# A nanobody against a bacterial ThiS family protein

The target was a ThiS family protein from Bacteria.

Target sequence: MPTVHFTANLQRHVACPTTTVEGATVGEVLAAVFDQNPRLRGYVLDEQGAVRKHMNVFVDGQQIRDRVGLGDAVTPASEIYVIQALSGG

Starting nanobody (the binder), numbered sequentially rather than by an antibody scheme: EVQLVESGGGLVQPGGSLRLSCAASGFTFDIHLMSWVRQAPGKGLEWVATILGNDAYIDYVDSVKGRFTISRDNAKKSLYLQMNSLRAEDTAVYYCAKHFDLGYPGYYRGQGTLVTVSS

Predicted starting complex, target first:
Amino acid sequence: MPTVHFTANLQRHVACPTTTVEGATVGEVLAAVFDQNPRLRGYVLDEQGAVRKHMNVFVDGQQIRDRVGLGDAVTPASEIYVIQALSGG
Amino acid sequence: EVQLVESGGGLVQPGGSLRLSCAASGFTFDIHLMSWVRQAPGKGLEWVATILGNDAYIDYVDSVKGRFTISRDNAKKSLYLQMNSLRAEDTAVYYCAKHFDLGYPGYYRGQGTLVTVSS
Repeated sequence: MPTVHFTANLQRHVACPTTTVEGATVGEVLAAVFDQNPRLRGYVLDEQGAVRKHMNVFVDGQQIRDRVGLGDAVTPASEIYVIQALSGG
Repeated sequence: EVQLVESGGGLVQPGGSLRLSCAASGFTFDIHLMSWVRQAPGKGLEWVATILGNDAYIDYVDSVKGRFTISRDNAKKSLYLQMNSLRAEDTAVYYCAKHFDLGYPGYYRGQGTLVTVSS
């Protein structure tokens, strides 16, 4: 199961411990995370379901390419980082 | 077992330069977020710089921007910090850290390497 990490800046707003979830795409993984932690969704995604401007999502050290459809592929060994930009953009 | 071993610290005059190294083992280095953090005498930990992947994400605390450069060599499992234009306020023990996140238990760091900037 892929592993999802969150940086400390996001933790100031909502508890989001490192977790493992099922999913084959970024969208599926994030949906599973939000099922476990519903308050997190609004900090990561906008009202249209796209990654917010100041949020970065990385799969295996590479920033995702599809910030709207969240279709980037994920494997069971993947390490995913959800990072709030520290310098405001 | 995660192991991080810092080196390269020392005594240097203001305006000088040092390059810190960190040898990492026990995890898949190239896909993990790595950071440098420091602790000045009598102070808490301060985040200095972060790098994720080869070059996908790099950020610095404002006080070191333009003076410090974080880098990594994934083939050698090594993390680096090039410190230029050093100032007295840069005096600290510098730690290499995996998953540095003060809000989460389970980040890892090494024993640290001391940098002293003094005339």

All structures and binding changes described here were predicted by computation, and none was observed in an experiment.

## CDR2 and CDR1 at the target's strands

Candidate 1 carried L52W in CDR2, where the leucine lay against target F58, G61 and Y81. Our model estimated that the substitution diminished binding relative to the starting design. The variant could not be placed reliably on the target, but the bulky indole may have overfilled a space suited to leucine.

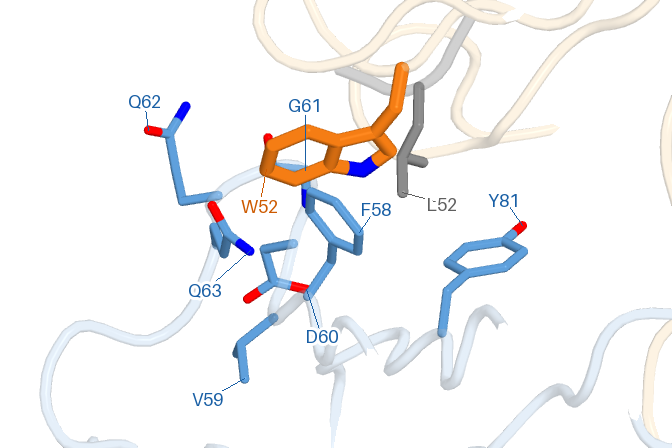
L52W laid onto the earlier design's pose near target F58, G61 and Y81, with the old side chain gray, the new one orange and target residues blue. Here and below, any dashes link polar atoms that lie close in one sampled model; the text goes by what most predictions agree on, which may be fewer bonds.

Candidate 2 introduced H32Y in CDR1, replacing a histidine that rested on target E79. The variant's predicted grip on the target loosened, so the binder kept H32. No dependable pose emerged, and it remained a guess that the longer tyrosine fitted poorly beside the glutamate.

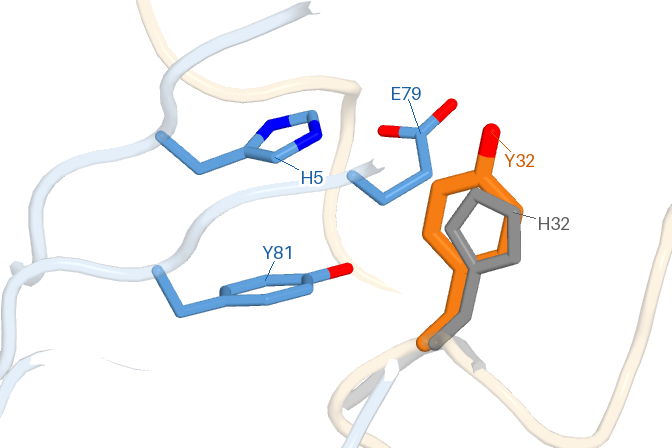
H32Y laid onto the earlier design's pose, with target H5, E79 and Y81.

## Across the binder's loops

Candidate 3 made the CDR3 substitution Y104M, at a tyrosine that leaned on Q11 in a target helix. The computed result was parity in binding with the starting design, and the change was not kept. Methionine only grazed target Q11 and T18, suggesting that the ring's contact had contributed little.

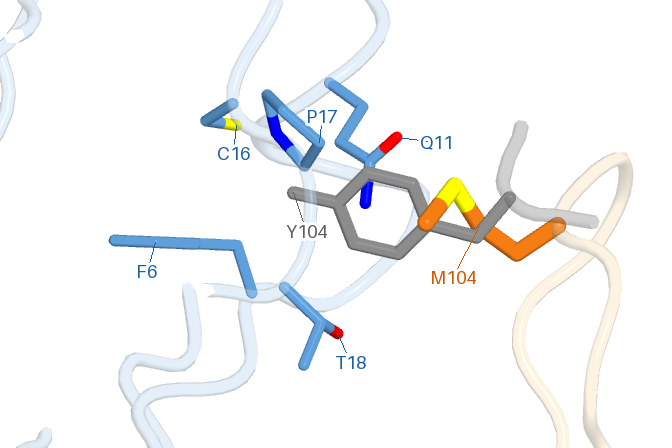
Y104M beside target F6, Q11, P17 and T18.

Candidate 4 carried D30S, at a CDR1 position with no lasting target contact. Our model estimated that binding did not change, and the aspartate stayed. Serine likewise failed to engage the target. Elsewhere, the hydrogen bond from binder H99 to target Y81 disappeared, apparently at little cost.

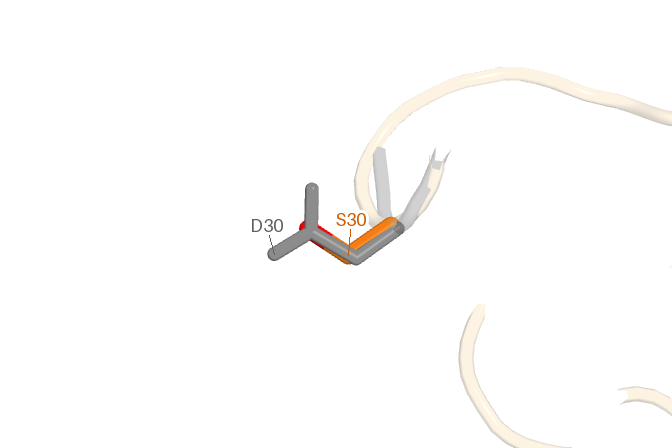
D30S, with no target residue close enough to be drawn.

Candidate 5, Y104F, removed the hydroxyl from the binder tyrosine next to target Q11. The modelled grip neither tightened nor loosened, so tyrosine was retained. Phenylalanine settled against target H5 instead. Together with the methionine result, this pointed to a tolerant position.

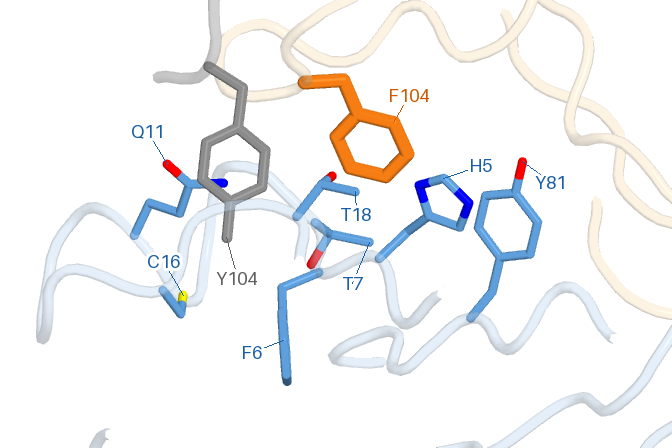
Y104F among target H5, F6, Q11, T18 and Y81.

Candidate 6 combined I31Y in CDR1 with Y57M in CDR2. The isoleucine had touched target D60 and E79, and the tyrosine had covered target F58 and I83. The prediction was a loss of binding relative to the starting design, which remained the best design so far. There was no trustworthy pose to inspect. Extra bulk at binder position 31 or the loss of a ring over the hydrophobic patch could each have been responsible.

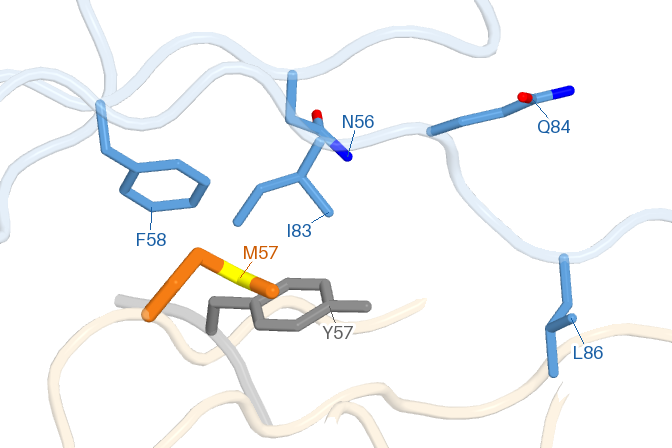
Y57M near target F58, I83 and L86.

## Target Y81 and the CDR3 loop

Candidate 7 introduced H99D in CDR3, where histidine sat against target H5 and Y81 and formed a hydrogen bond with the latter. Our model estimated that H99D boosted binding, and this became the best design so far. Aspartate kept the bond to target Y81 with less packing around it. A compact carboxylate may have been a better partner for the tyrosine hydroxyl, although the contacts alone did not establish why it helped.

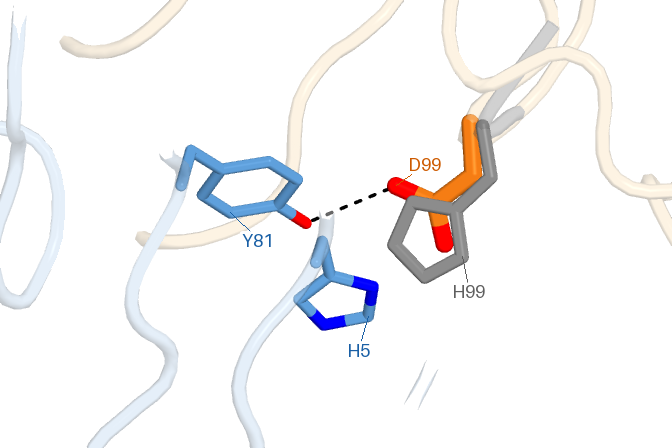
H99D with target H5 and Y81.

Candidate 8 added P105E to the H99D design, at a CDR3 proline with no persistent target contact. The predicted grip was neither tighter nor looser, and the substitution was set aside. Glutamate found no partner either, which probably explained why the added charge mattered so little.

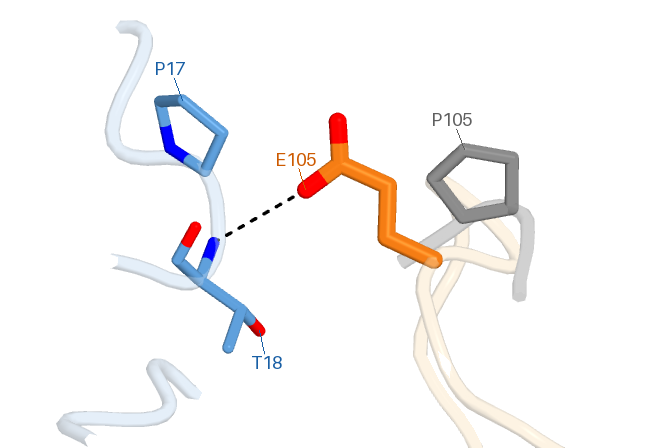
P105E near target P17 and T18, with the old binder laid onto the new pose.

Candidate 9 carried L33I in CDR1. The leucine pressed against target Y81 and also made a hydrogen bond to it through its backbone. Computed binding showed a loss relative to the best design so far, so leucine stayed. Isoleucine preserved both interactions, leaving the loss unexplained by the contacts. Branching closer to the backbone may have made for a poorer fit.

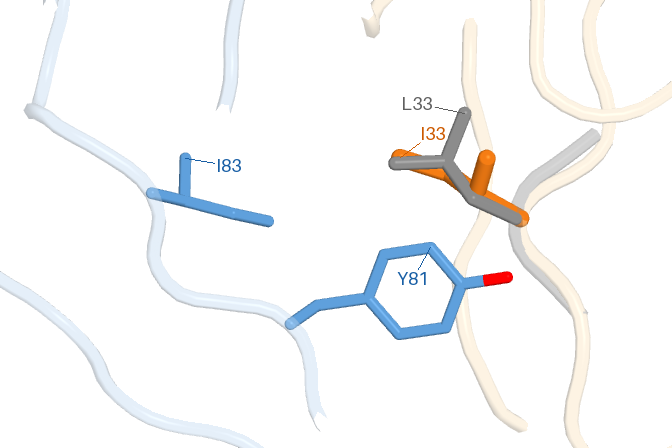
L33I beside target Y81 and I83.

Candidate 10 made the substitution G103D, at a CDR3 glycine that only brushed target Q11. Our model estimated that it diminished binding, and it was dropped. Aspartate made the same faint contact, while binder Y104 gained contact with target P17. The loop may have depended on glycine's small size or its freedom to adopt unusual backbone angles.

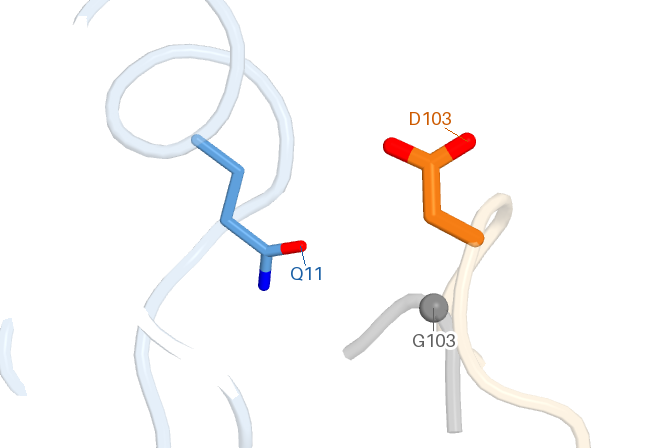
G103D near target Q11, with the old binder laid onto the new pose.

Candidate 11 paired D101N with L102Y in CDR3. The aspartate had scarcely reached target A8, and the leucine had no stable contact. The variant's modelled grip tightened, and both substitutions joined H99D in the best design so far. Binder N101 formed hydrogen bonds to the backbone of target F6 and A8 and to target Q11, while binder Y102 lay against A8. An amide can donate hydrogen bonds where a carboxylate cannot, and tyrosine offers a broad packing surface. Either or both could have produced the gain.

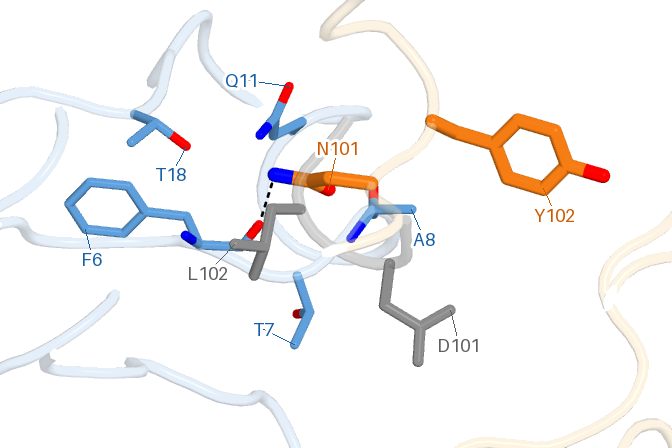
D101N and L102Y near target F6, A8 and Q11, with the old binder laid onto the new pose.

Candidate 12 introduced D99I. In the current design, this aspartate touched target H5, formed a hydrogen bond with Y81 and sat near the similarly charged E79. The prediction was a large loss of binding relative to the best design so far, and aspartate was retained. Isoleucine rested on target Y81 but could not bond to it, and binder N101 lost its bond to the backbone of target F6. These polar interactions seemed to matter more than relief from charge repulsion.

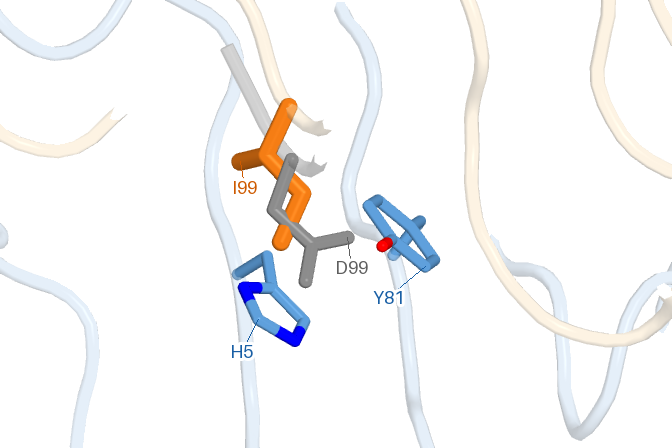
D99I with target H5 and Y81.

## Around target H5, A8 and Q11

Candidate 13 carried G103Q, at a binder glycine that by then had no consistent target contact. Our model estimated that binding diminished, so glycine stayed. Glutamine formed hydrogen bonds to the backbone of target Q11 and C16 and lay against Q11, A15 and P17, but the binder moved. Its W47 and Y57 met target A8 and T7, respectively, and its D59 bonded to target N9. Meanwhile, binder L52 left target G61, and binder N101 lost its bond to target F6. As with aspartate, a side chain here probably disturbed an arrangement that glycine allowed, and the new contacts did not compensate.

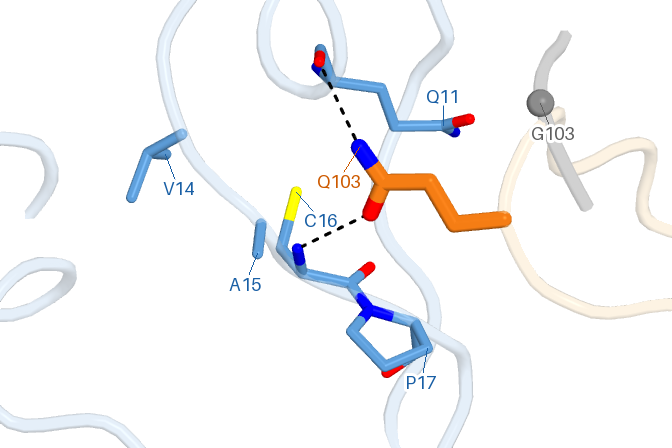
G103Q among target Q11, A15, C16 and P17.

Candidate 14 combined L33F with the reversion N101D. The leucine had held target Y81 through packing and a backbone hydrogen bond, and the asparagine had bonded to target F6, A8 and Q11. The predicted grip loosened, and neither substitution was kept.

In a shifted pose, binder F33 touched target H5, F6 and Y81 and kept the backbone bond, while binder D101 bonded to target T18. Binder W47 and Y57 reached target A8 and T7, but binder I31, L52 and Y57 parted from target E79, G61 and F58, respectively. Giving up those contacts plausibly caused the loss, though neither substitution could be singled out.

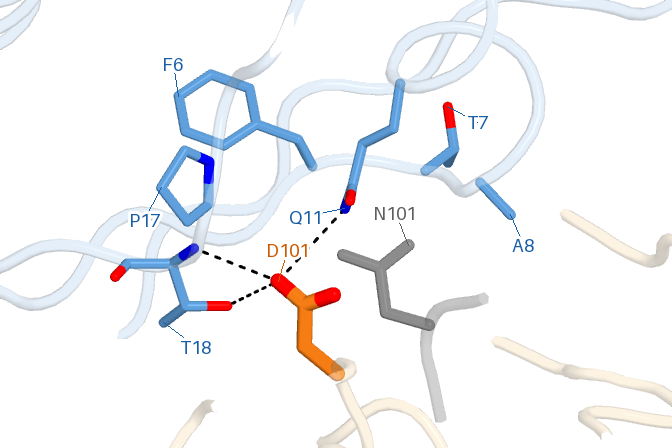
N101D near target F6, A8, Q11 and T18.

Candidate 15 made the substitution Y104D, where the binder's tyrosine now only skimmed target Q11. Computed binding was on a par with the best design so far, which stayed unchanged. Aspartate lightly touched target Q11 and T18. As with methionine and phenylalanine, the position appeared too loosely engaged for its chemistry to count for much.

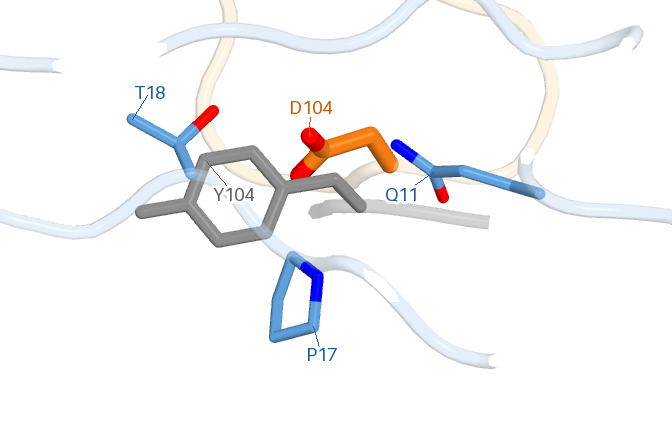
Y104D beside target Q11, P17 and T18.

Candidate 16 brought together D30S, N101H and P105E. Of the old residues, only the asparagine engaged the target steadily, through hydrogen bonds to Q11 and the backbone of F6 and A8. Our model estimated that the combination boosted binding, and all three substitutions entered the best design so far.

Binder H101 lay against target H5 and formed a hydrogen bond with it, and binder Y104 also came to rest on H5. Binder S30 grazed target D60 and G61, while binder E105 remained without a partner. Histidine's ability to combine ring packing with hydrogen bonding offered a plausible explanation, since D30S and P105E had each been neutral earlier. However, N101H was never tested alone, so the gain belonged to the set.

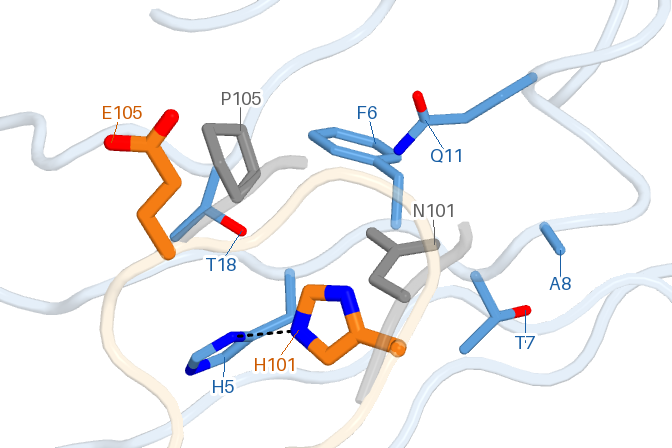
N101H and P105E with target H5, F6, A8, Q11 and T18.

## CDR1 and CDR3 together

Candidate 17 paired L33V with Y102D. The leucine had its packing and backbone bond with target Y81, and the tyrosine lay on target A8 and Q11. The modelled grip loosened greatly, and the pair was discarded. Valine kept both interactions with Y81, but aspartate made no lasting contact and the pose changed. Binder F100 met target F6, T7 and Y81, while binder Y57 left target F58, binder D99 moved away from target E79, and binder H101 lost its bond to target H5. Removing the ring from the helix, shortening the leucine, or both may have unseated the binder.

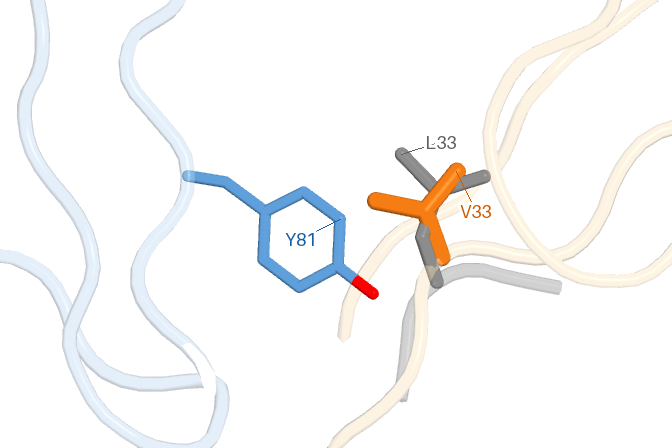
L33V beside target Y81.

Candidate 18 carried H32S, Y102E and Y104D. Binder H32 had touched target E79, binder Y102 had covered target A8 and Q11, and binder Y104 had rested on target H5 and T18. The predicted result was a large loss relative to the best design so far, and none of the changes was kept. No reliable pose was found. Replacing three rings with small or acidic side chains probably removed too much packing surface. Y104D alone had been neutral, but in a design where that tyrosine was hardly engaged.

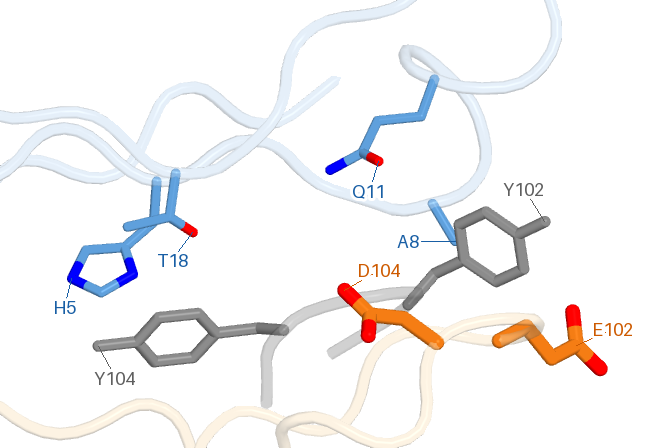
Y102E and Y104D near target H5, A8, Q11 and T18.

Candidate 19 combined I31K with D99T. The isoleucine lay against target D60 and E79, and the aspartate bonded to target Y81 close to E79. Our model estimated that the pair diminished binding, so it was not adopted. Lysine kept the isoleucine's contacts and added a hydrogen bond to the backbone of target A77, but threonine only brushed target Y81. Binder H101 lost its hold on target H5, and binder Y104 left target T18. Losing the aspartate's bond was a likely contributor, as with D99I, although the lysine's effect could not be separated.

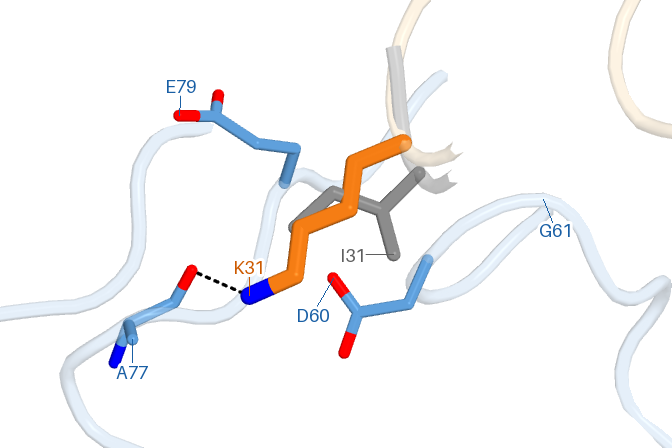
I31K among target D60, G61, A77 and E79.

## The whole interface

Candidate 16 was the best design overall, differing from the start by D30S, H99D, D101H, L102Y and P105E. Its predicted binding was far better than that of the starting design, and its interface was modelled with moderate confidence.

Final sequence: EVQLVESGGGLVQPGGSLRLSCAASGFTFSIHLMSWVRQAPGKGLEWVATILGNDAYIDYVDSVKGRFTISRDNAKKSLYLQMNSLRAEDTAVYYCAKDFHYGYEGYYRGQGTLVTVSS

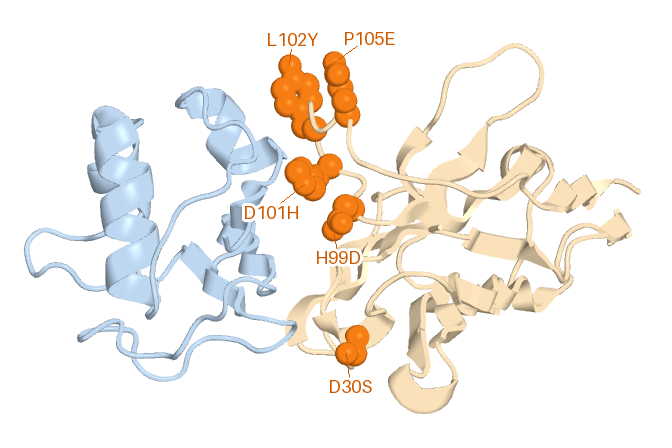
The final complex, with the target pale blue, the binder pale orange and the side chains that differ from the start as orange spheres.

The predictions favored a binder that covered the target's strands with closely fitting side chains. Binder L33 and L52 lay against target Y81, binder L52, A56 and Y57 covered target F58, and Y57 also reached target I83. Binder I31 and H32 rested against target E79. At binder position 99, aspartate bonded to target Y81 fared best, despite the negative charge nearby.

Further along CDR3, the predictions favored histidine at 101 against target H5 and tyrosine at 102 against target A8 and Q11, though each arrived with other substitutions. Glycine was preferred at 103. Binder positions 30 and 105 tolerated the changes tried, as did 104 before its tyrosine settled on target H5 and T18.

The changes to avoid, by these predictions, were tryptophan at binder position 52, tyrosine at 32, isoleucine at 33 or 99, added side chains at 103, and combinations that put an acid in place of Y102. New contacts did not improve predicted binding when they came with a shift of the binder away from target F58 or G61.